Mutating a minibinder against a STAS domain-containing protein

The target was a STAS domain-containing protein: MQELERSDIEAGTGGIRLLEEPEASVVDMWGEIDVALRSEASAALANALERDVPVVIDTSKVTFMDSTGIAFLVQFYTIGSEEGLSVTLRNPPTVVTDVLEMLGVIDIFGTERHEVTTS

Starting binder: SPFAGLTRAERIAAIRELRREFEEVLRKIREAAKKEKNPAKAKEARDFADYMEDMFEDAERRRSLESMDLLVNVLRNLYRNFLLN

All structures and effects on binding were predicted by computer rather than measured.

1. Phe48Leu, in the binder's second helix, was predicted to improve binding. The phenylalanine had rested against target Ser67 and Ala71, while the leucine kept only the Ser67 contact. A smaller hydrophobic side chain may have fitted this helical surface more easily, although the contacts alone did not explain the gain. This mutant became the template, the design on which further mutations were made and against which they were judged.

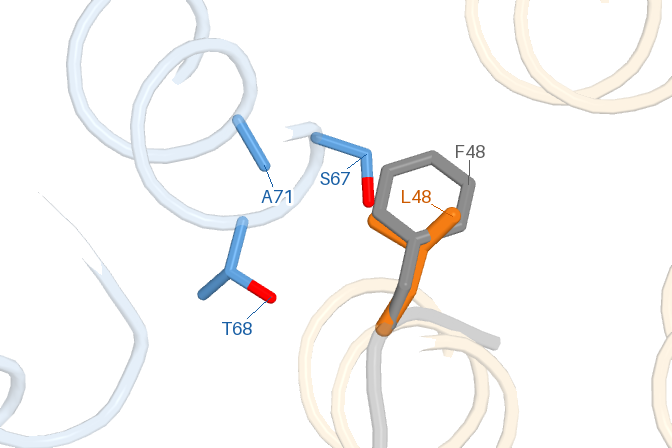
Phe48Leu beside target Ser67, Thr68 and Ala71, with the old side chain in gray, the new one in orange and target residues in blue. Throughout, dashed lines are the polar contacts of just the one model drawn; the description keeps to bonds found in a majority of the models.

2. Ser64Ala and Phe82Val together boosted predicted binding. In the binder's loop, Ala64 gave up the serine's hydrogen bond to target Glu82 but stayed against that residue. In the third helix, Phe82 had reached target Asp66, Ser67, Val99 and Met102, whereas valine only grazed Met102. Removing the ring may have let the binder settle differently, since its Leu48 now met target Leu103 and its Glu44 backbone hydrogen-bonded to target Ser67. Both mutations entered the template, their separate effects unknown.

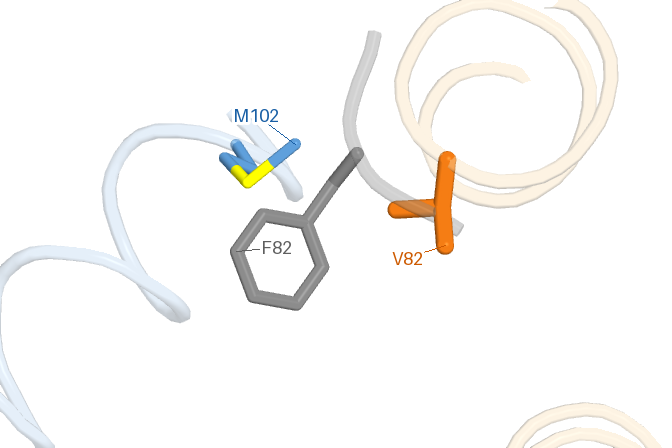
Phe82Val near target Met102, with the old binder laid onto the new pose.

3. With Met52Val and Ser67Tyr, the mutant was far less likely to bind, by the model. Binder Met52 had touched target Ala71 and Val74, but the shorter valine scarcely reached Ala71. Tyrosine at binder position 67 still lay against target Thr78 but lost the serine's hydrogen bond to target Glu82. Either the thinner hydrophobic packing or the missing bond could have been responsible, and neither mutation was kept.

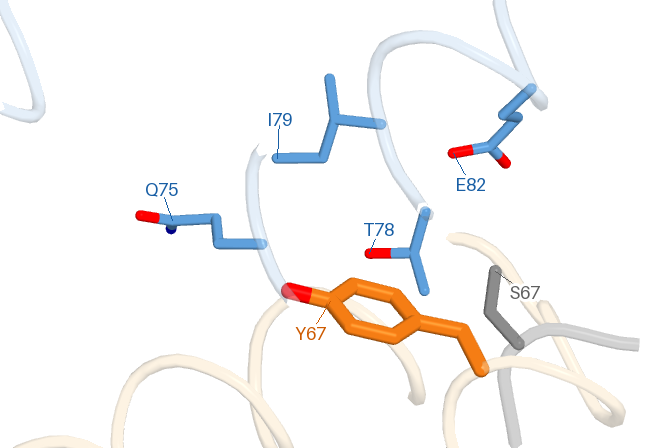
Binder Ser67Tyr with target Gln75, Thr78, Ile79 and Glu82.

4. Glu44Asn with Leu48Tyr was predicted to impair binding severely. Binder Glu44, despite lying near the like charge of target Asp66, had hydrogen-bonded to both the side chain and the backbone of target Ser67. The shorter asparagine lost these bonds and merely brushed Asp66. Binder Tyr48 kept the leucine's contact with target Ser67 but not those with Ala71 and Leu103. These losses apparently outweighed any relief of charge repulsion, and the template stayed as it was.

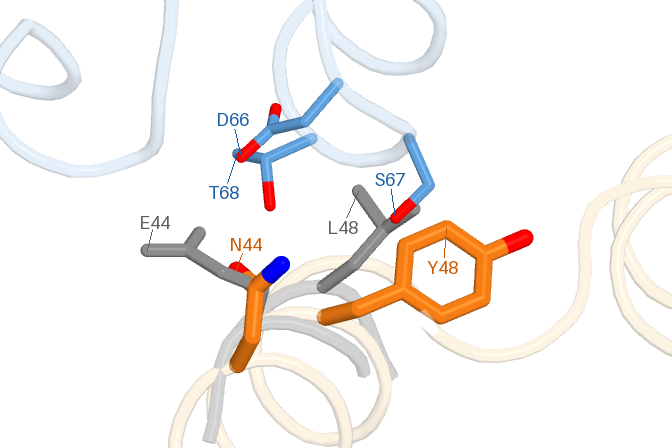
Leu48Tyr and Glu44Asn near target Asp66, Ser67 and Thr68, with the old binder laid onto the new pose.

5. Leu48Phe and Met55Ile left predicted binding about the same. Binder Phe48 lost the contact with target Leu103 but made a backbone hydrogen bond to target Thr68. Further along the second helix, Met55 had spanned target Ala71, Val74 and Gln75, while isoleucine touched only Gln75. The two mutations may each have been harmless or may have offset one another. The pair was not carried forward.

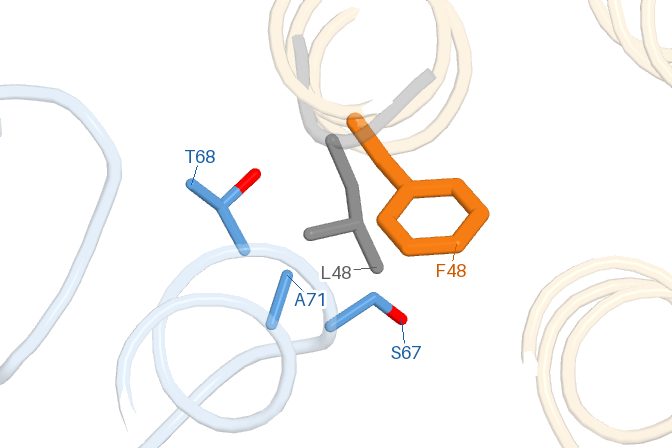
Leu48Phe near target Ser67, Thr68 and Ala71, with the old binder laid onto the new pose.

6. Arg62Val was predicted to diminish binding. From the binder's second helix, the long, positively charged arginine had formed a salt bridge with target Glu82, which the short, uncharged valine hardly reached. Since this was the only mutation, the result suggested that the charge pair was worth having. Arg62 was retained.

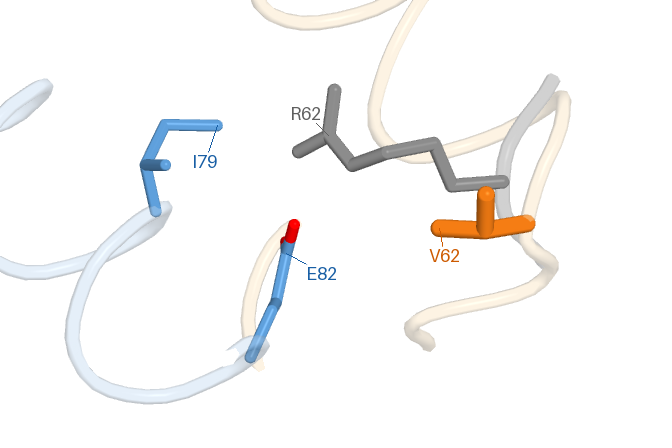
Arg62Val beside target Ile79 and Glu82.

7. Glu21Gln made no appreciable difference to predicted binding. This position lay in the binder's first helix, and neither side chain had a lasting contact with the target, so the lost charge probably had no partner there. The template was unchanged.

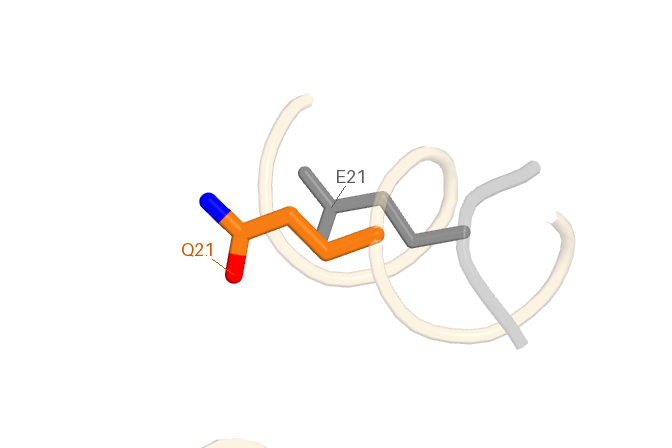
Glu21Gln, with no target residue close enough to be drawn.

8. The Met55Leu mutant was about as likely to bind as the template, by the model. Leucine kept the methionine's contacts with target Val74 and Gln75 and lost the one with Ala71, while the binder's own Val74 came against target Leu103. Position 55 seemed to accept another hydrophobic side chain of similar size, but the mutation was not adopted.

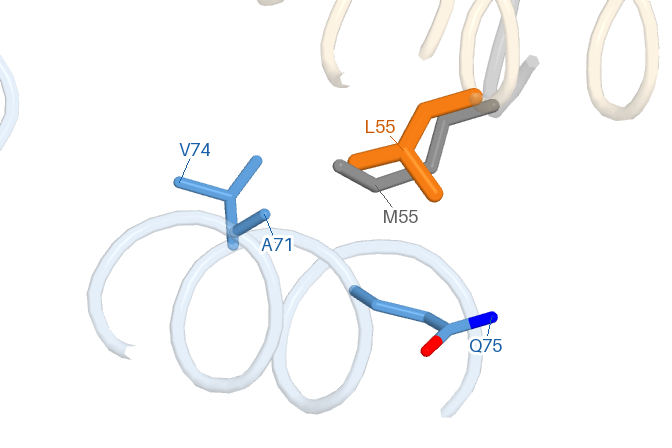
Met55Leu with target Ala71, Val74 and Gln75.

9. Met55Ile with Leu78Phe was predicted to improve binding. Binder Ile55 again touched only target Gln75. In the third helix, Phe78 kept the leucine's contact with target Leu103 and also reached target Ser67, while binder Leu48 traded target Leu103 for Thr68. The larger ring may have filled space between two stretches of the target, although neither mutation was tested alone. Both joined the template.

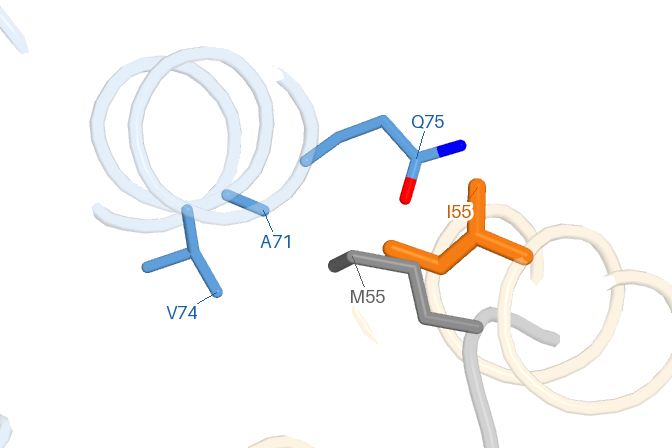
Met55Ile with target Ala71, Val74 and Gln75.

10. Leu48Phe and Ala64Ser, which restored two starting residues, had little net effect on predicted binding. Binder Phe48 lay against target Ser67 and Ala71, where leucine had met Ser67 and Thr68, and binder Ser64 regained its hydrogen bond to target Glu82. An extra hydrogen bond thus did not guarantee a gain, and leucine's earlier advantage may have depended on its surroundings. The template kept Leu48 and Ala64.

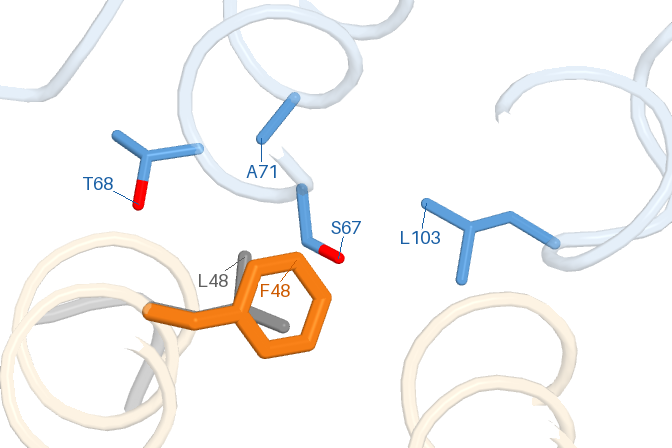
Leu48Phe among target Ser67, Thr68, Ala71 and Leu103.

11. Leu70Gln, in the binder's third helix, left predicted binding essentially unchanged. Leucine had leaned on target Val74 and Tyr77, whereas glutamine lay against target Thr78 and Ile108. The new contacts may have made up for the old ones, allowing a polar side chain at this site. Leu70 stayed in the template.

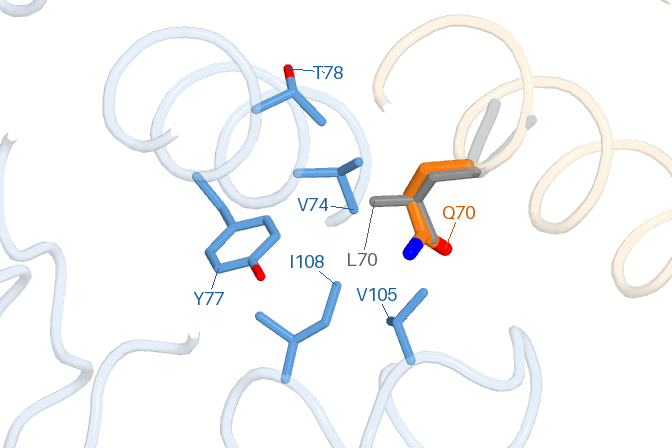
Leu70Gln with target Val74, Tyr77, Thr78, Val105 and Ile108.

12. Asn81Phe was predicted neither to improve nor to impair binding. The binder's asparagine had hydrogen-bonded to the backbone of target Met102, and the phenylalanine, whose ring could form no such bond, made only a glancing contact there. That bond appeared dispensable in this setting. The mutation was not kept.

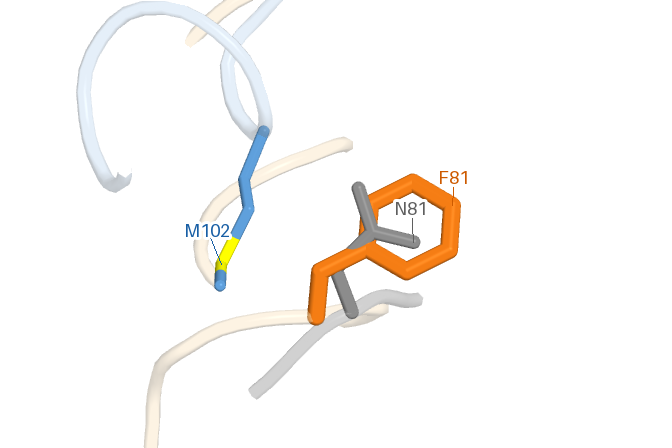
Asn81Phe beside target Met102.

13. Ile12Glu with Ser67Thr gave much the same predicted binding as the template. Binder position 12, in the first helix, had no stable target contact before or after. Threonine at binder position 67 preserved both the contact with target Thr78 and the hydrogen bond to target Glu82, as might be expected of another small side chain bearing a hydroxyl. Neither mutation was taken up.

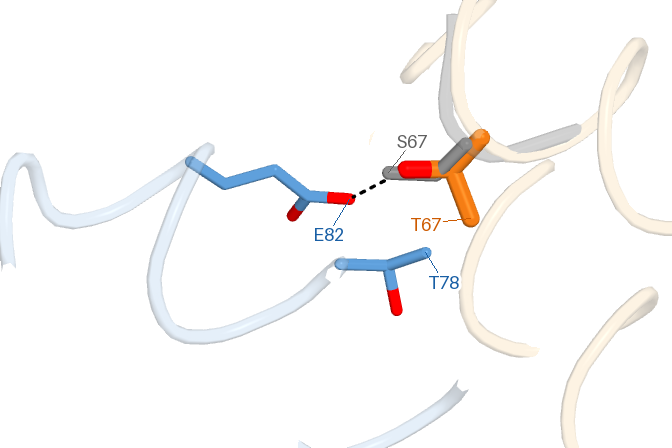
Binder Ser67Thr with target Thr78 and Glu82.

14. Leu6Tyr with Ser67Thr was also neutral for binding, by the model. Binder position 6 sat in a loop and did not engage the target with either side chain, while binder Thr67 again reproduced the serine's contacts with target Thr78 and Glu82. This supported the idea that serine and threonine were interchangeable here. The template remained the same.

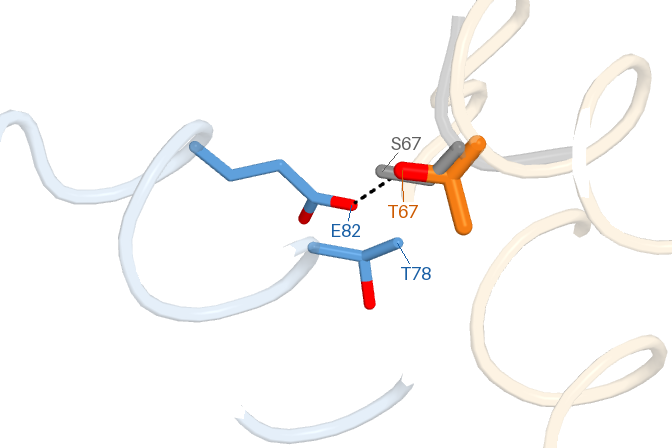
Binder Ser67Thr next to target Thr78 and Glu82.

15. Glu44His and Asp54Tyr together diminished predicted binding. Histidine at binder position 44 replaced the repulsion from target Asp66 with a hydrogen bond, but lost the glutamate's hydrogen bonds to target Ser67. Binder Tyr54 still touched target Arg38 but could not form the aspartate's salt bridge to it. Either polar loss could have accounted for the result, and both mutations were discarded.

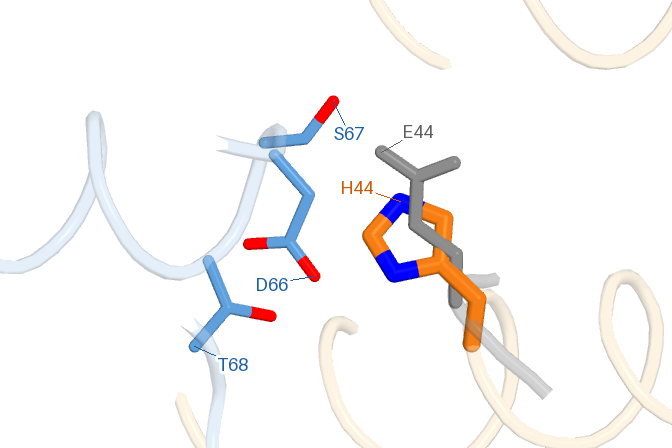
Glu44His near target Asp66, Ser67 and Thr68.

16. Leu48Thr with Leu71Gln made the mutant much less likely to bind, by the model. In the template, binder Leu48 had rested on target Ser67 and Thr68, and binder Leu71 had only skimmed target Val74. The mutant could not be placed reliably on the target, so its contacts offered no explanation. Replacing two leucines with polar residues may have weakened the interface or the packing of the binder's own helices. Both leucines were retained.

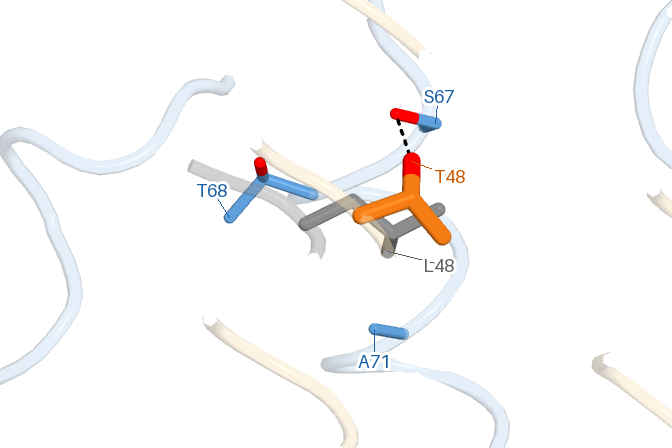
Leu48Thr with target Ser67, Thr68 and Ala71.

17. Ala64Pro with Asn81Met was predicted to impair binding greatly. Binder Ala64 had touched target Glu82, and binder Asn81 had hydrogen-bonded to the backbone of target Met102. Neither replacement held a consistent contact, and the binder moved on the target, parting its Glu44 from target Ser67 and its Tyr51 from target Arg38. Because Asn81Phe had been tolerated, a loop constrained by proline was a plausible cause, though a role for methionine could not be excluded. Neither mutation was kept.

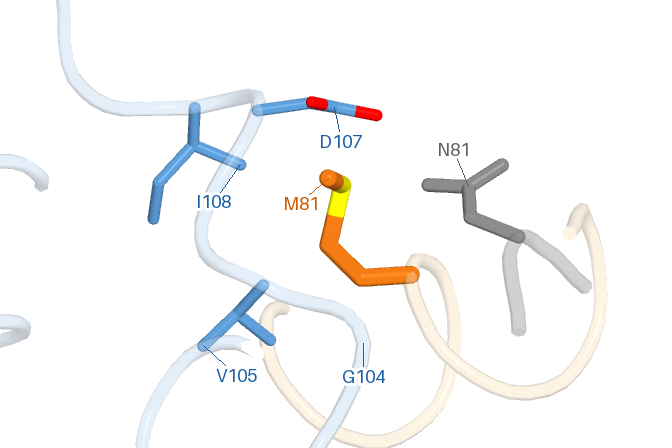
Asn81Met near target Gly104, Val105, Asp107 and Ile108, with the old binder laid onto the new pose.

The best design was mutant 9, which carried Phe48Leu, Met55Ile, Ser64Ala, Leu78Phe and Phe82Val. By the model, it was far more likely to bind than the starting binder, and its interface was predicted with confidence.

Final binder: SPFAGLTRAERIAAIRELRREFEEVLRKIREAAKKEKNPAKAKEARDLADYMEDIFEDAERRRALESMDLLVNVLRNFYRNVLLN

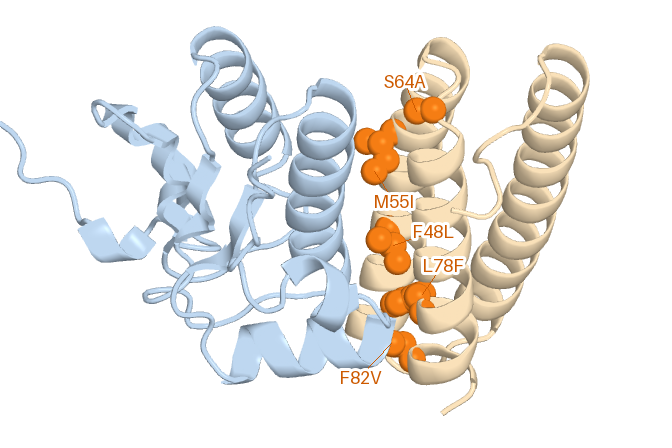
The whole final complex, with the target in pale blue, the binder in pale orange and the side chains that differ from the start as orange spheres.

Against this target, the predictions favored two binder helices presenting a largely hydrophobic center. On the second helix, Leu48 met target Ser67 and Thr68, Tyr51 met target Arg38, Ala71 and Phe72, and a medium-sized hydrophobic residue at 55 met target Gln75. On the third, the favored arrangement was an aromatic ring at 78 against target Ser67 and Leu103 and a compact valine at 82 against target Met102, though each arrived with a second mutation. Binder Asn77 hydrogen-bonded to the backbone of target Leu103 but, like Tyr51, was never varied. Binder positions 70 and 81 each tolerated a side chain of quite different character.

Around this center, the predictions favored matched polar partners. The clearest was binder Arg62 opposite target Glu82. Evidence from double mutants also pointed to a small hydroxyl side chain at binder position 67 for the same glutamate, binder Glu44 for target Ser67, and binder Asp54 for target Arg38. The predictions argued against giving up these bonds and, again only from double mutants, against tyrosine or threonine at binder position 48, valine at 52, proline at 64 and glutamine at 71.